The target was an HPr family phosphocarrier protein from Clostridia.

Target sequence: MVTEKFTVKNEQGLHMRPAGVLSKAAAKYPCEVKLNVGDKQINAKSIMMIIGGCIKCGMEVEVVCNGEQETECLAELKELFLSGFGE

Starting nanobody, numbered sequentially along the chain: EVQLVESGGGLVQPGGSLRLSCAASGFTDDDHLDSWVRQAPGKGLEWVSYILDSVGIINYADSVKGRFTISRDNSKNTLYLQMNSLRAEDTASYYCARISDSLKGIPVWGQGTLVTVSS

Modelled complex:
Amino acid sequence: MVTEKFTVKNEQGLHMRPAGVLSKAAAKYPCEVKLNVGDKQINAKSIMMIIGGCIKCGMEVEVVCNGEQETECLAELKELFLSGFGE
Amino acid sequence: EVQLVESGGGLVQPGGSLRLSCAASGFTDDDHLDSWVRQAPGKGLEWVSYILDSVGIINYADSVKGRFTISRDNSKNTLYLQMNSLRAEDTASYYCARISDSLKGIPVWGQGTLVTVSS
């Protein structure tokens, strides 16, 4: 299990496009990928759960990767969070 | 006013095919997360497929992979579901749903179209 916390940079939060980019990247990996945001735990492979999480600009998100390729997965998701999912 | 209208449902034999359509009107955003959701008799809702063109996402439930194909015709503002190799367990009401950023993430639903797969 590997984890790291990131602050959401996107002005509109993890809205439809960043949510799509995040879920698509997470789905490439066999490991479990979860987002901890406040009291919520969100399946990062589900665009619907990410959008429903209402994750806004400035919120802290803990990314949890657990399983095969967890380190590679976390590294890719880190780059996405740091780049604002290309926005 | 935003609206989704499904069509193309009906009675079909096992192994048959149907194409469902969902005509969208009144939406102002350029980008949409469109989906097909079904409800079998006495069951809860099941997400069948969804598409987000701007990110290149197309996904299917495991139960329909290889048999169903979601597509969009942006020039007609119409979402499609091609259903092949239909089985009795595919019998359900099929709804299209659309999420857009201007609608605050709240899905807009169509009224549904009934698909019955029976001998």
């Amino acid at each position: 299990m590997v984890t790291e916390k990131f602050t959401v940079k996107n002005e509109q939060g993890l809205h439809m496009r960043p949510a799509g980019v995040l879920s698509k990247a997470a789905a490439k990996y066999p490991c479990e990928v979860k987002l901890n945001v406040g009291d919520k735990q969100i399946n990062a492979k589900s665009i619907m759960m990410i959008i429903g999480g209402c994750i806004k600009c400035g919120m802290e998100v803990e990314v949890v990767c657990n399983g095969e390729q967890e380190t590679e997965c976390l590294a890719e998701l880190k780059e996405l969070f740091l780049s604002g999912f290309g926005e | 006013e935003v609206q989704l209208v499904e069509s193309g449902g009906g009675l079909v034999q096992p192994g048959g095919s149907l194409r469902l359509s969902c005509a969208a009107s009144g939406f102002t955003d350029d980008d949409h997360l469109d989906s097909w959701v079904r409800q079998a008799p006495g069951k809860g809702l099941e997400w069948v497929s969804y598409i987000l063109d701007s990110v290149g996402i197309i996904n299917y439930a495991d139960s329909v992979k290889g048999r169903f194909t979601i597509s969009r015709d942006n020039s007609k503002n119409t979402l499609y579901l091609q259903m092949n190799s239909l089985r009795a367990e595919d019998t359900a009401s099929y709804y299209c749903a659309r999420i857009s950023d201007s609608l605050k993430g709240i899905p807009v639903w169509g009224q549904g179209t009934l698909v019955t797969v029976s001998s």

All structures were computed, and every verdict on binding came from a predicted score for the interface, not from measurement.

The first step, L52M/I99T in the nanobody, was predicted to strengthen binding greatly. M52 in CDR2 lay against target M16, as leucine had, while T99 in CDR3 packed against that same methionine, which isoleucine had only grazed. Binder D101 gained a hydrogen bond to the M16 backbone, and binder D31 added packing to its salt bridge with target R17, although D31 and binder L33 lost contact with M16. The pair may have seated M16 better between the loops. Both replacements entered the working design.

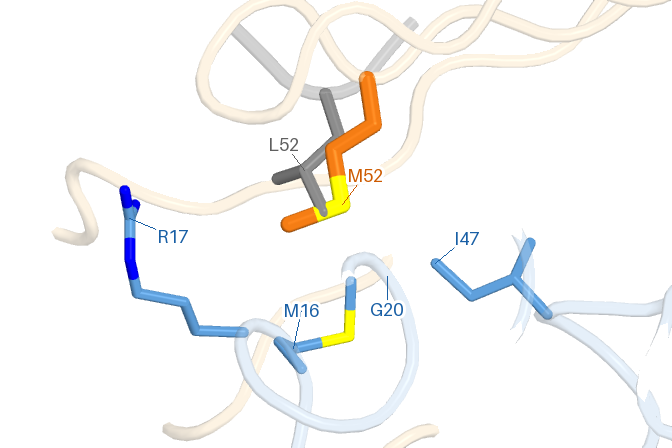
L52M near target M16, R17, G20 and I47, with the old side chain gray, the new one orange and target residues blue. The close-ups each come from a single predicted structure, whose polar contacts are dashed; only those that persist from model to model count as bonds in the text.

With S54E/I57F, both in CDR2, the modelled interface deteriorated sharply. E54, like the serine, hardly reached target R17. I57 had rested on target G20 and K24, whereas F57 met S23, K24 and A27. Binder D31 lost its packing on R17, and binder V55 left target V21, suggesting that the larger ring may have unsettled the fit along this helix. The pair was discarded.

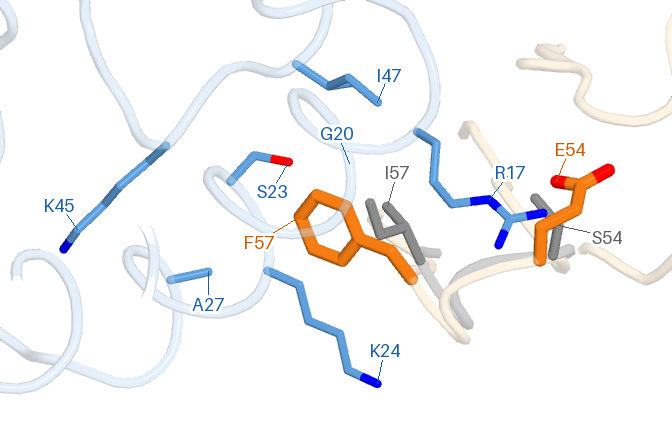
I57F and S54E with target R17, G20, S23, K24 and A27.

Y50L/V55D was expected to reduce affinity severely and yielded no reliable binding pose. In the working design, Y50 of CDR2 covered target I47 and M48, and V55 sat on target G20 and V21 with a hydrogen bond from its backbone to K24. A smaller cover for the first patch and a charge on the second were both plausible liabilities.

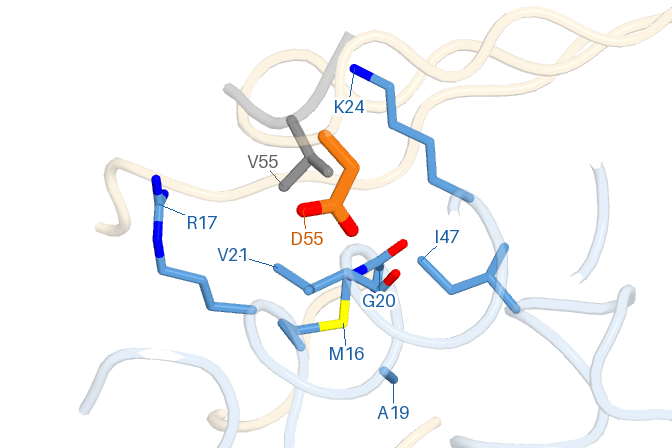
V55D laid onto the earlier pose, near target G20, V21 and K24.

The next step, D31N/S100T, was far inferior by the score. D31 in CDR1 had formed a salt bridge with target R17, but neutral N31 held no lasting contact. T100 in CDR3 stayed as marginal to target M16 as serine had been, so the lost charge pair was the likelier cause.

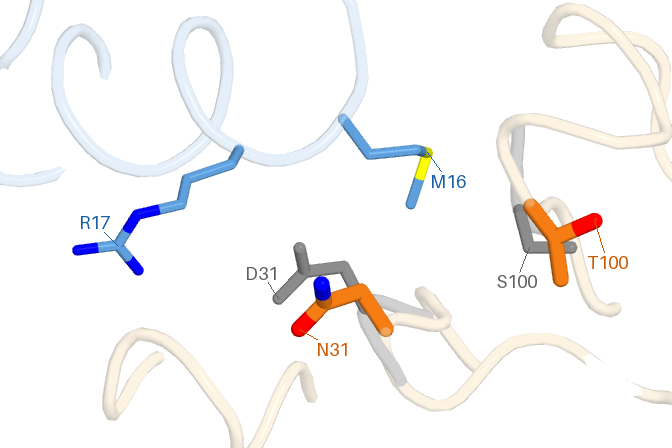
D31N and S100T beside target M16 and R17.

D31Q/V55Q was predicted to diminish binding greatly, and the complex could not be placed with confidence. Glutamine removed the charge that had paired with target R17 and put a polar amide where valine had met target G20 and V21. Either could have been costly.

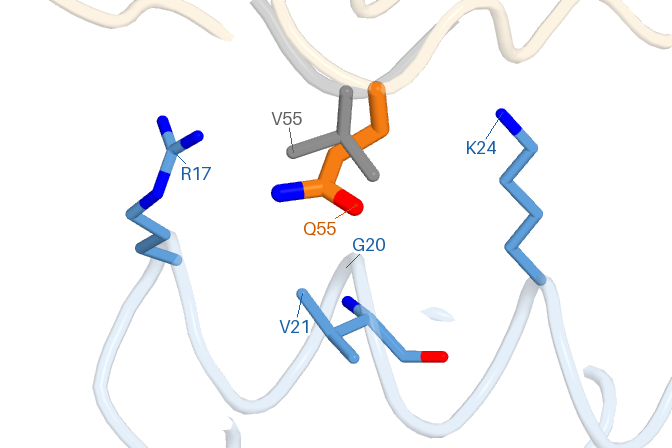
V55Q superimposed on the earlier pose, with target R17, G20, V21 and K24.

For M52W/D101F, the predicted weakening was large, again without a dependable pose. M52 had packed on target M16, while D101 had touched target H15 and M16, hydrogen bonding to the histidine and to the methionine's backbone. Phenylalanine could not supply those bonds, and tryptophan may have been too bulky.

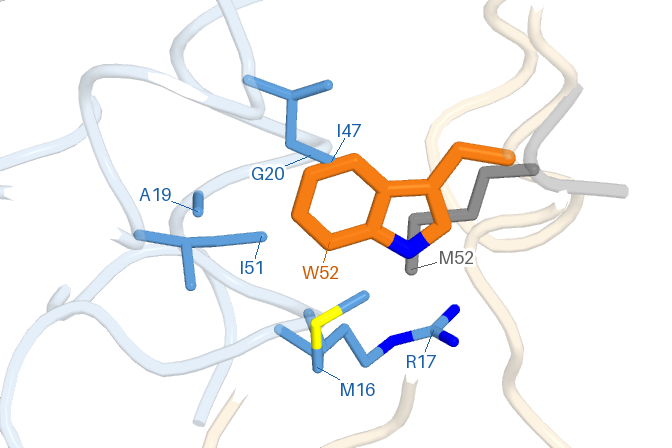
M52W laid onto the earlier pose, near target M16, G20, I47 and I51.

Y50D/S100G was inferior by the score, and the pose shifted. Where tyrosine had packed on target I47 and M48, D50 hydrogen bonded to their backbones and to target S46. Binder framework residues gained contacts, S35 with M48 and W47 with K45 and S46, while G100 remained peripheral. However, D31 lost target R17 altogether and V55 left target G20. The new contacts apparently did not repay these losses, and the working design stood.

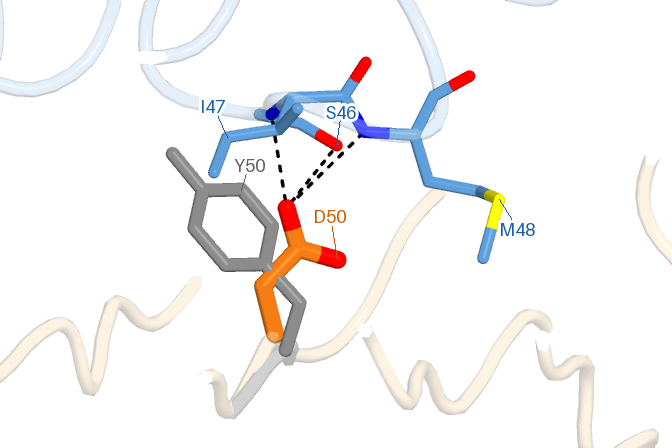
Y50D with target S46, I47 and M48, the old binder laid onto the new pose.

The modelled interface deteriorated badly with S100P/D101R, leaving the pose uncertain. S100 had offered little contact, but proline could have constrained the CDR3 backbone. Arginine reversed the charge of the side chain that had engaged target H15 and M16, with target R17 nearby.

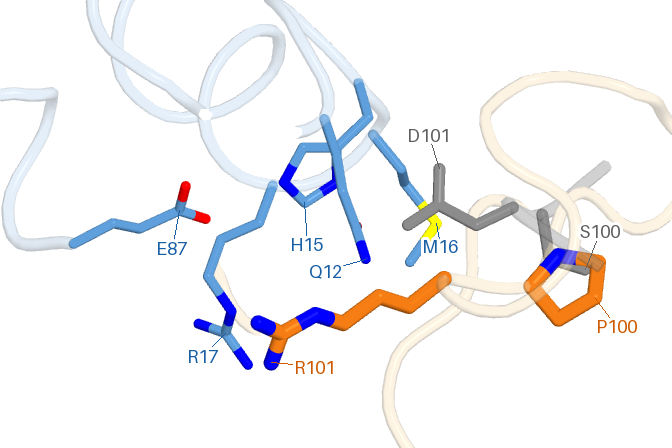
D101R and S100P near target H15, M16 and R17.

L33H/D101V was expected to reduce affinity greatly, and no trustworthy pose emerged. L33 in CDR1 had nestled against target I47 and M48, a greasy surface probably ill suited to a polar histidine. Valine also removed the hydrogen-bonding side chain at position 101, so the effects could not be separated.

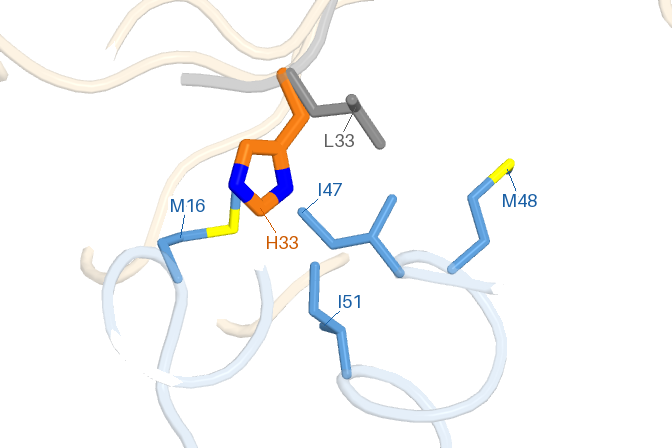
L33H placed on the earlier pose, among target M16, I47, M48 and I51.

I57V/D101N was far inferior by the score and likewise gave no confident placement. Valine shortened the side chain lying on target G20 and K24. Asparagine kept the size of aspartate but not its charge, hinting that the site at target H15 and M16 preferred a carboxylate.

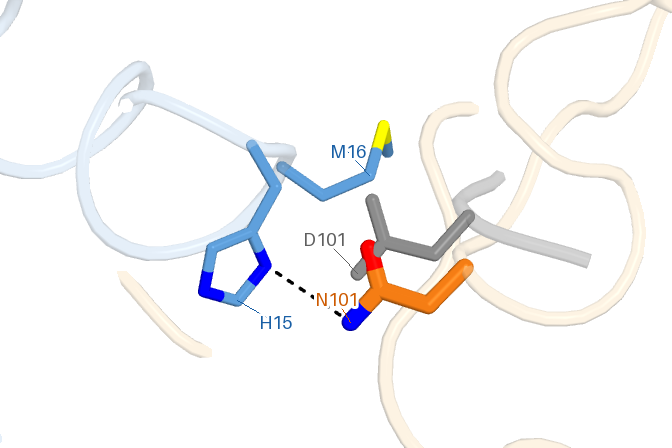
D101N beside target H15 and M16.

S54D/S100E was predicted to weaken binding substantially. Like the serines, D54 only brushed target R17 and E100 only brushed target M16, so neither acid gained a partner. As with S54E/I57F, packing was lost between binder D31 and R17 and between binder V55 and target V21. An acid at 54, common to both steps, may have disturbed these neighbours.

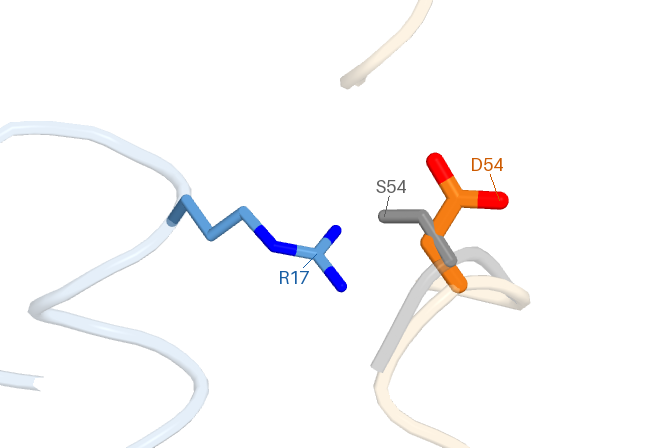
S54D near target R17.

With D31G/Y50P, the expected reduction in affinity was large, and the pose was unresolved. Glycine abolished the salt bridge to target R17. Proline removed the aromatic cover over target I47 and M48 and may have distorted the binder's strand.

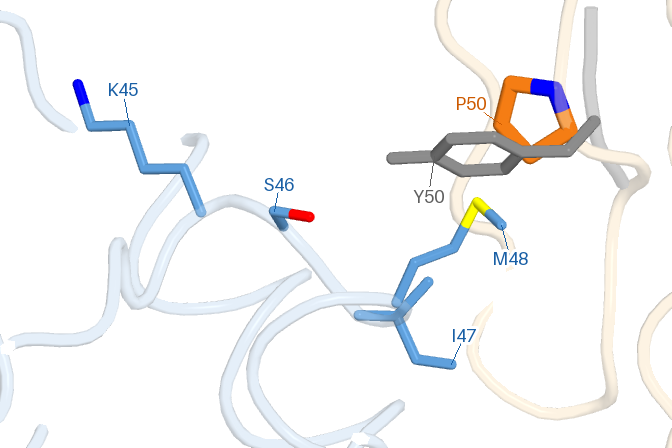
Y50P laid onto the earlier pose, near target S46, I47 and M48.

V55T/T99L was predicted to diminish binding sharply, with no credible pose. Threonine brought a hydroxyl to the nonpolar contact with target G20 and V21. Leucine replaced the threonine that had packed on target M16, restoring roughly the bulk of the original isoleucine, which may have fitted less well there.

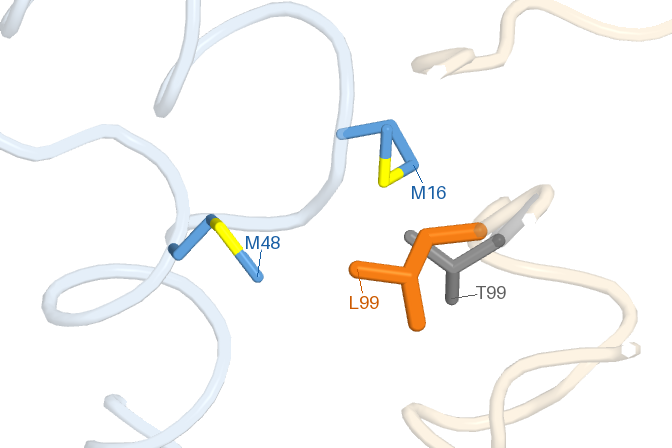
T99L superimposed on the earlier pose, with target M16 and M48.

V55L/G105M was predicted to boost binding. L55 preserved valine's packing on target G20 and V21 and its backbone hydrogen bond to K24. In CDR3, G105 had scarcely approached target I51, whereas M105 reached H15, M16 and I51. Binder L33 regained contact with M16 as T99 lost it. The added nonpolar coverage offered a plausible explanation, though neither replacement was tested alone. Both joined the working design.

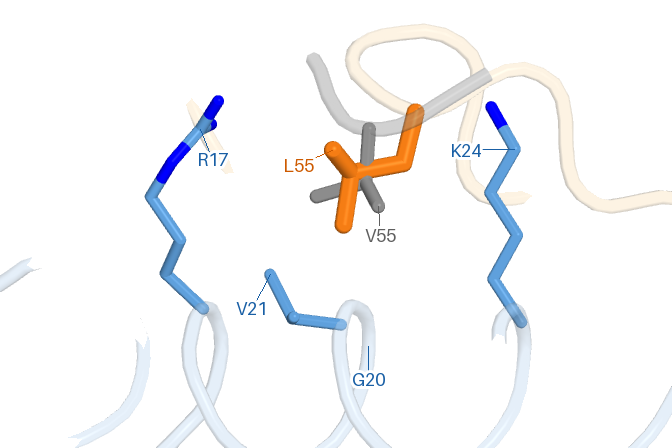
V55L with target R17, G20, V21 and K24.

The modelled interface improved with L103G/K104G. Neither CDR3 position held a persistent target contact before or after, but binder T99 returned to target M16 while L33 withdrew from it. These contacts did not explain the gain, though the glycines may have let the loop settle more easily. The pair was carried forward.

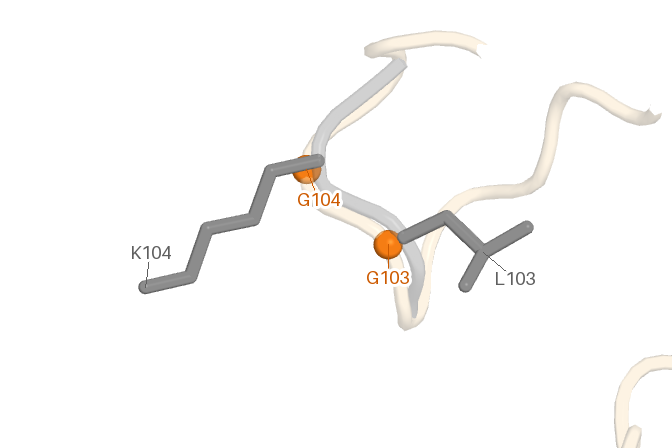
L103G and K104G, with no target residue close enough to be drawn.

H32Y/M52L was far inferior by the score. Y32 in CDR1 was as marginal to target M16 as histidine had been, and L52 still packed on it. Yet binder D31 lost both its packing and its salt bridge with target R17, and binder I57 left target K24. Either the larger ring beside D31 or the return to branched leucine could have disturbed the fit.

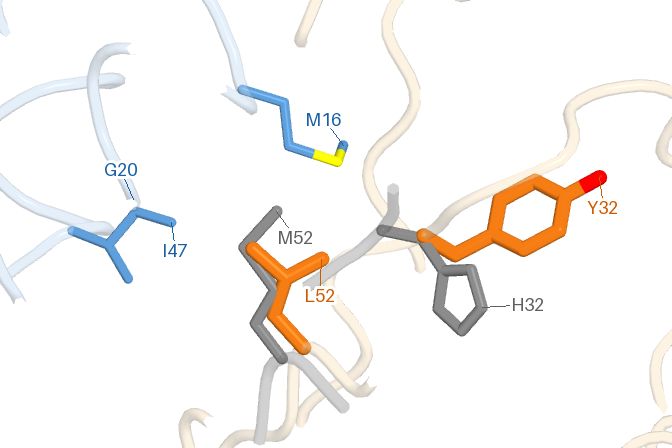
M52L and H32Y near target M16, G20 and I47.

S54Y/D101T was expected to reduce affinity considerably. Y54 packed on target R17, which serine had only skimmed. T101 kept the hydrogen bond and packing with target H15 but lost both the packing on M16 and the bond to its backbone, which probably outweighed any gain from the tyrosine. The pair was not kept.

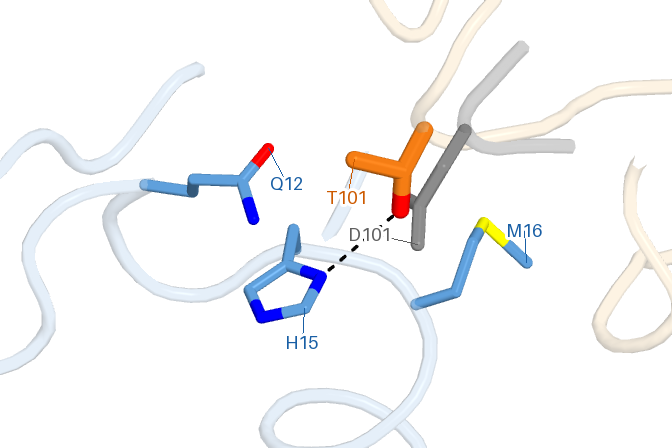
D101T with target Q12, H15 and M16.

The best design overall carried L52M/V55L/I99T/L103G/K104G/G105M. It was far superior to the starting nanobody by the score, and its interface was predicted with confidence.

Final sequence: EVQLVESGGGLVQPGGSLRLSCAASGFTDDDHLDSWVRQAPGKGLEWVSYIMDSLGIINYADSVKGRFTISRDNSKNTLYLQMNSLRAEDTASYYCARTSDSGGMIPVWGQGTLVTVSS

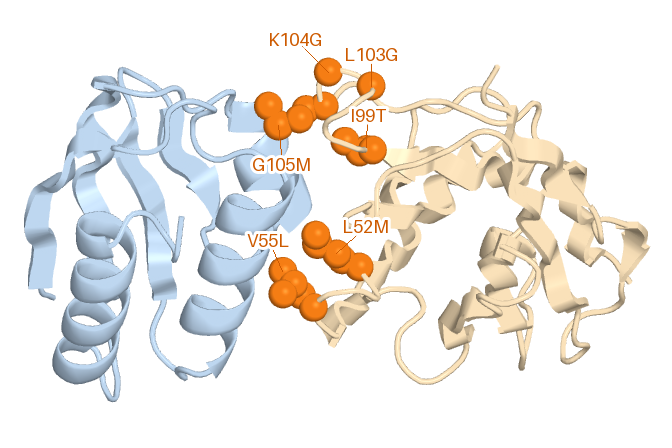
The whole final complex, with the target pale blue, the binder pale orange and side chains that differ from the start as orange spheres.

The predictions favored a nonpolar interface held by two aspartates: binder D31 paired with target R17, and binder D101 bonded to target H15 and the M16 backbone. Target M16 was best surrounded by flexible methionines at binder positions 52 and 105, the latter also reaching H15 and I51, and by a small threonine at 99. Target I47 and M48 suited leucine at 33 and tyrosine at 50, with framework W47 on M48. The helix face at target G20, V21 and K24 suited aliphatic residues, leucine at 55 and isoleucine at 57, while glycines were accommodated away from the target at 103 and 104. Because replacements came in pairs, individual preferences remained inferences. On that basis, the predictions argued against replacing either aspartate, even with an amide, and against polar side chains at 33 or 55, acids at 54, loss of the ring at 50, and aromatic bulk at 52 or 57.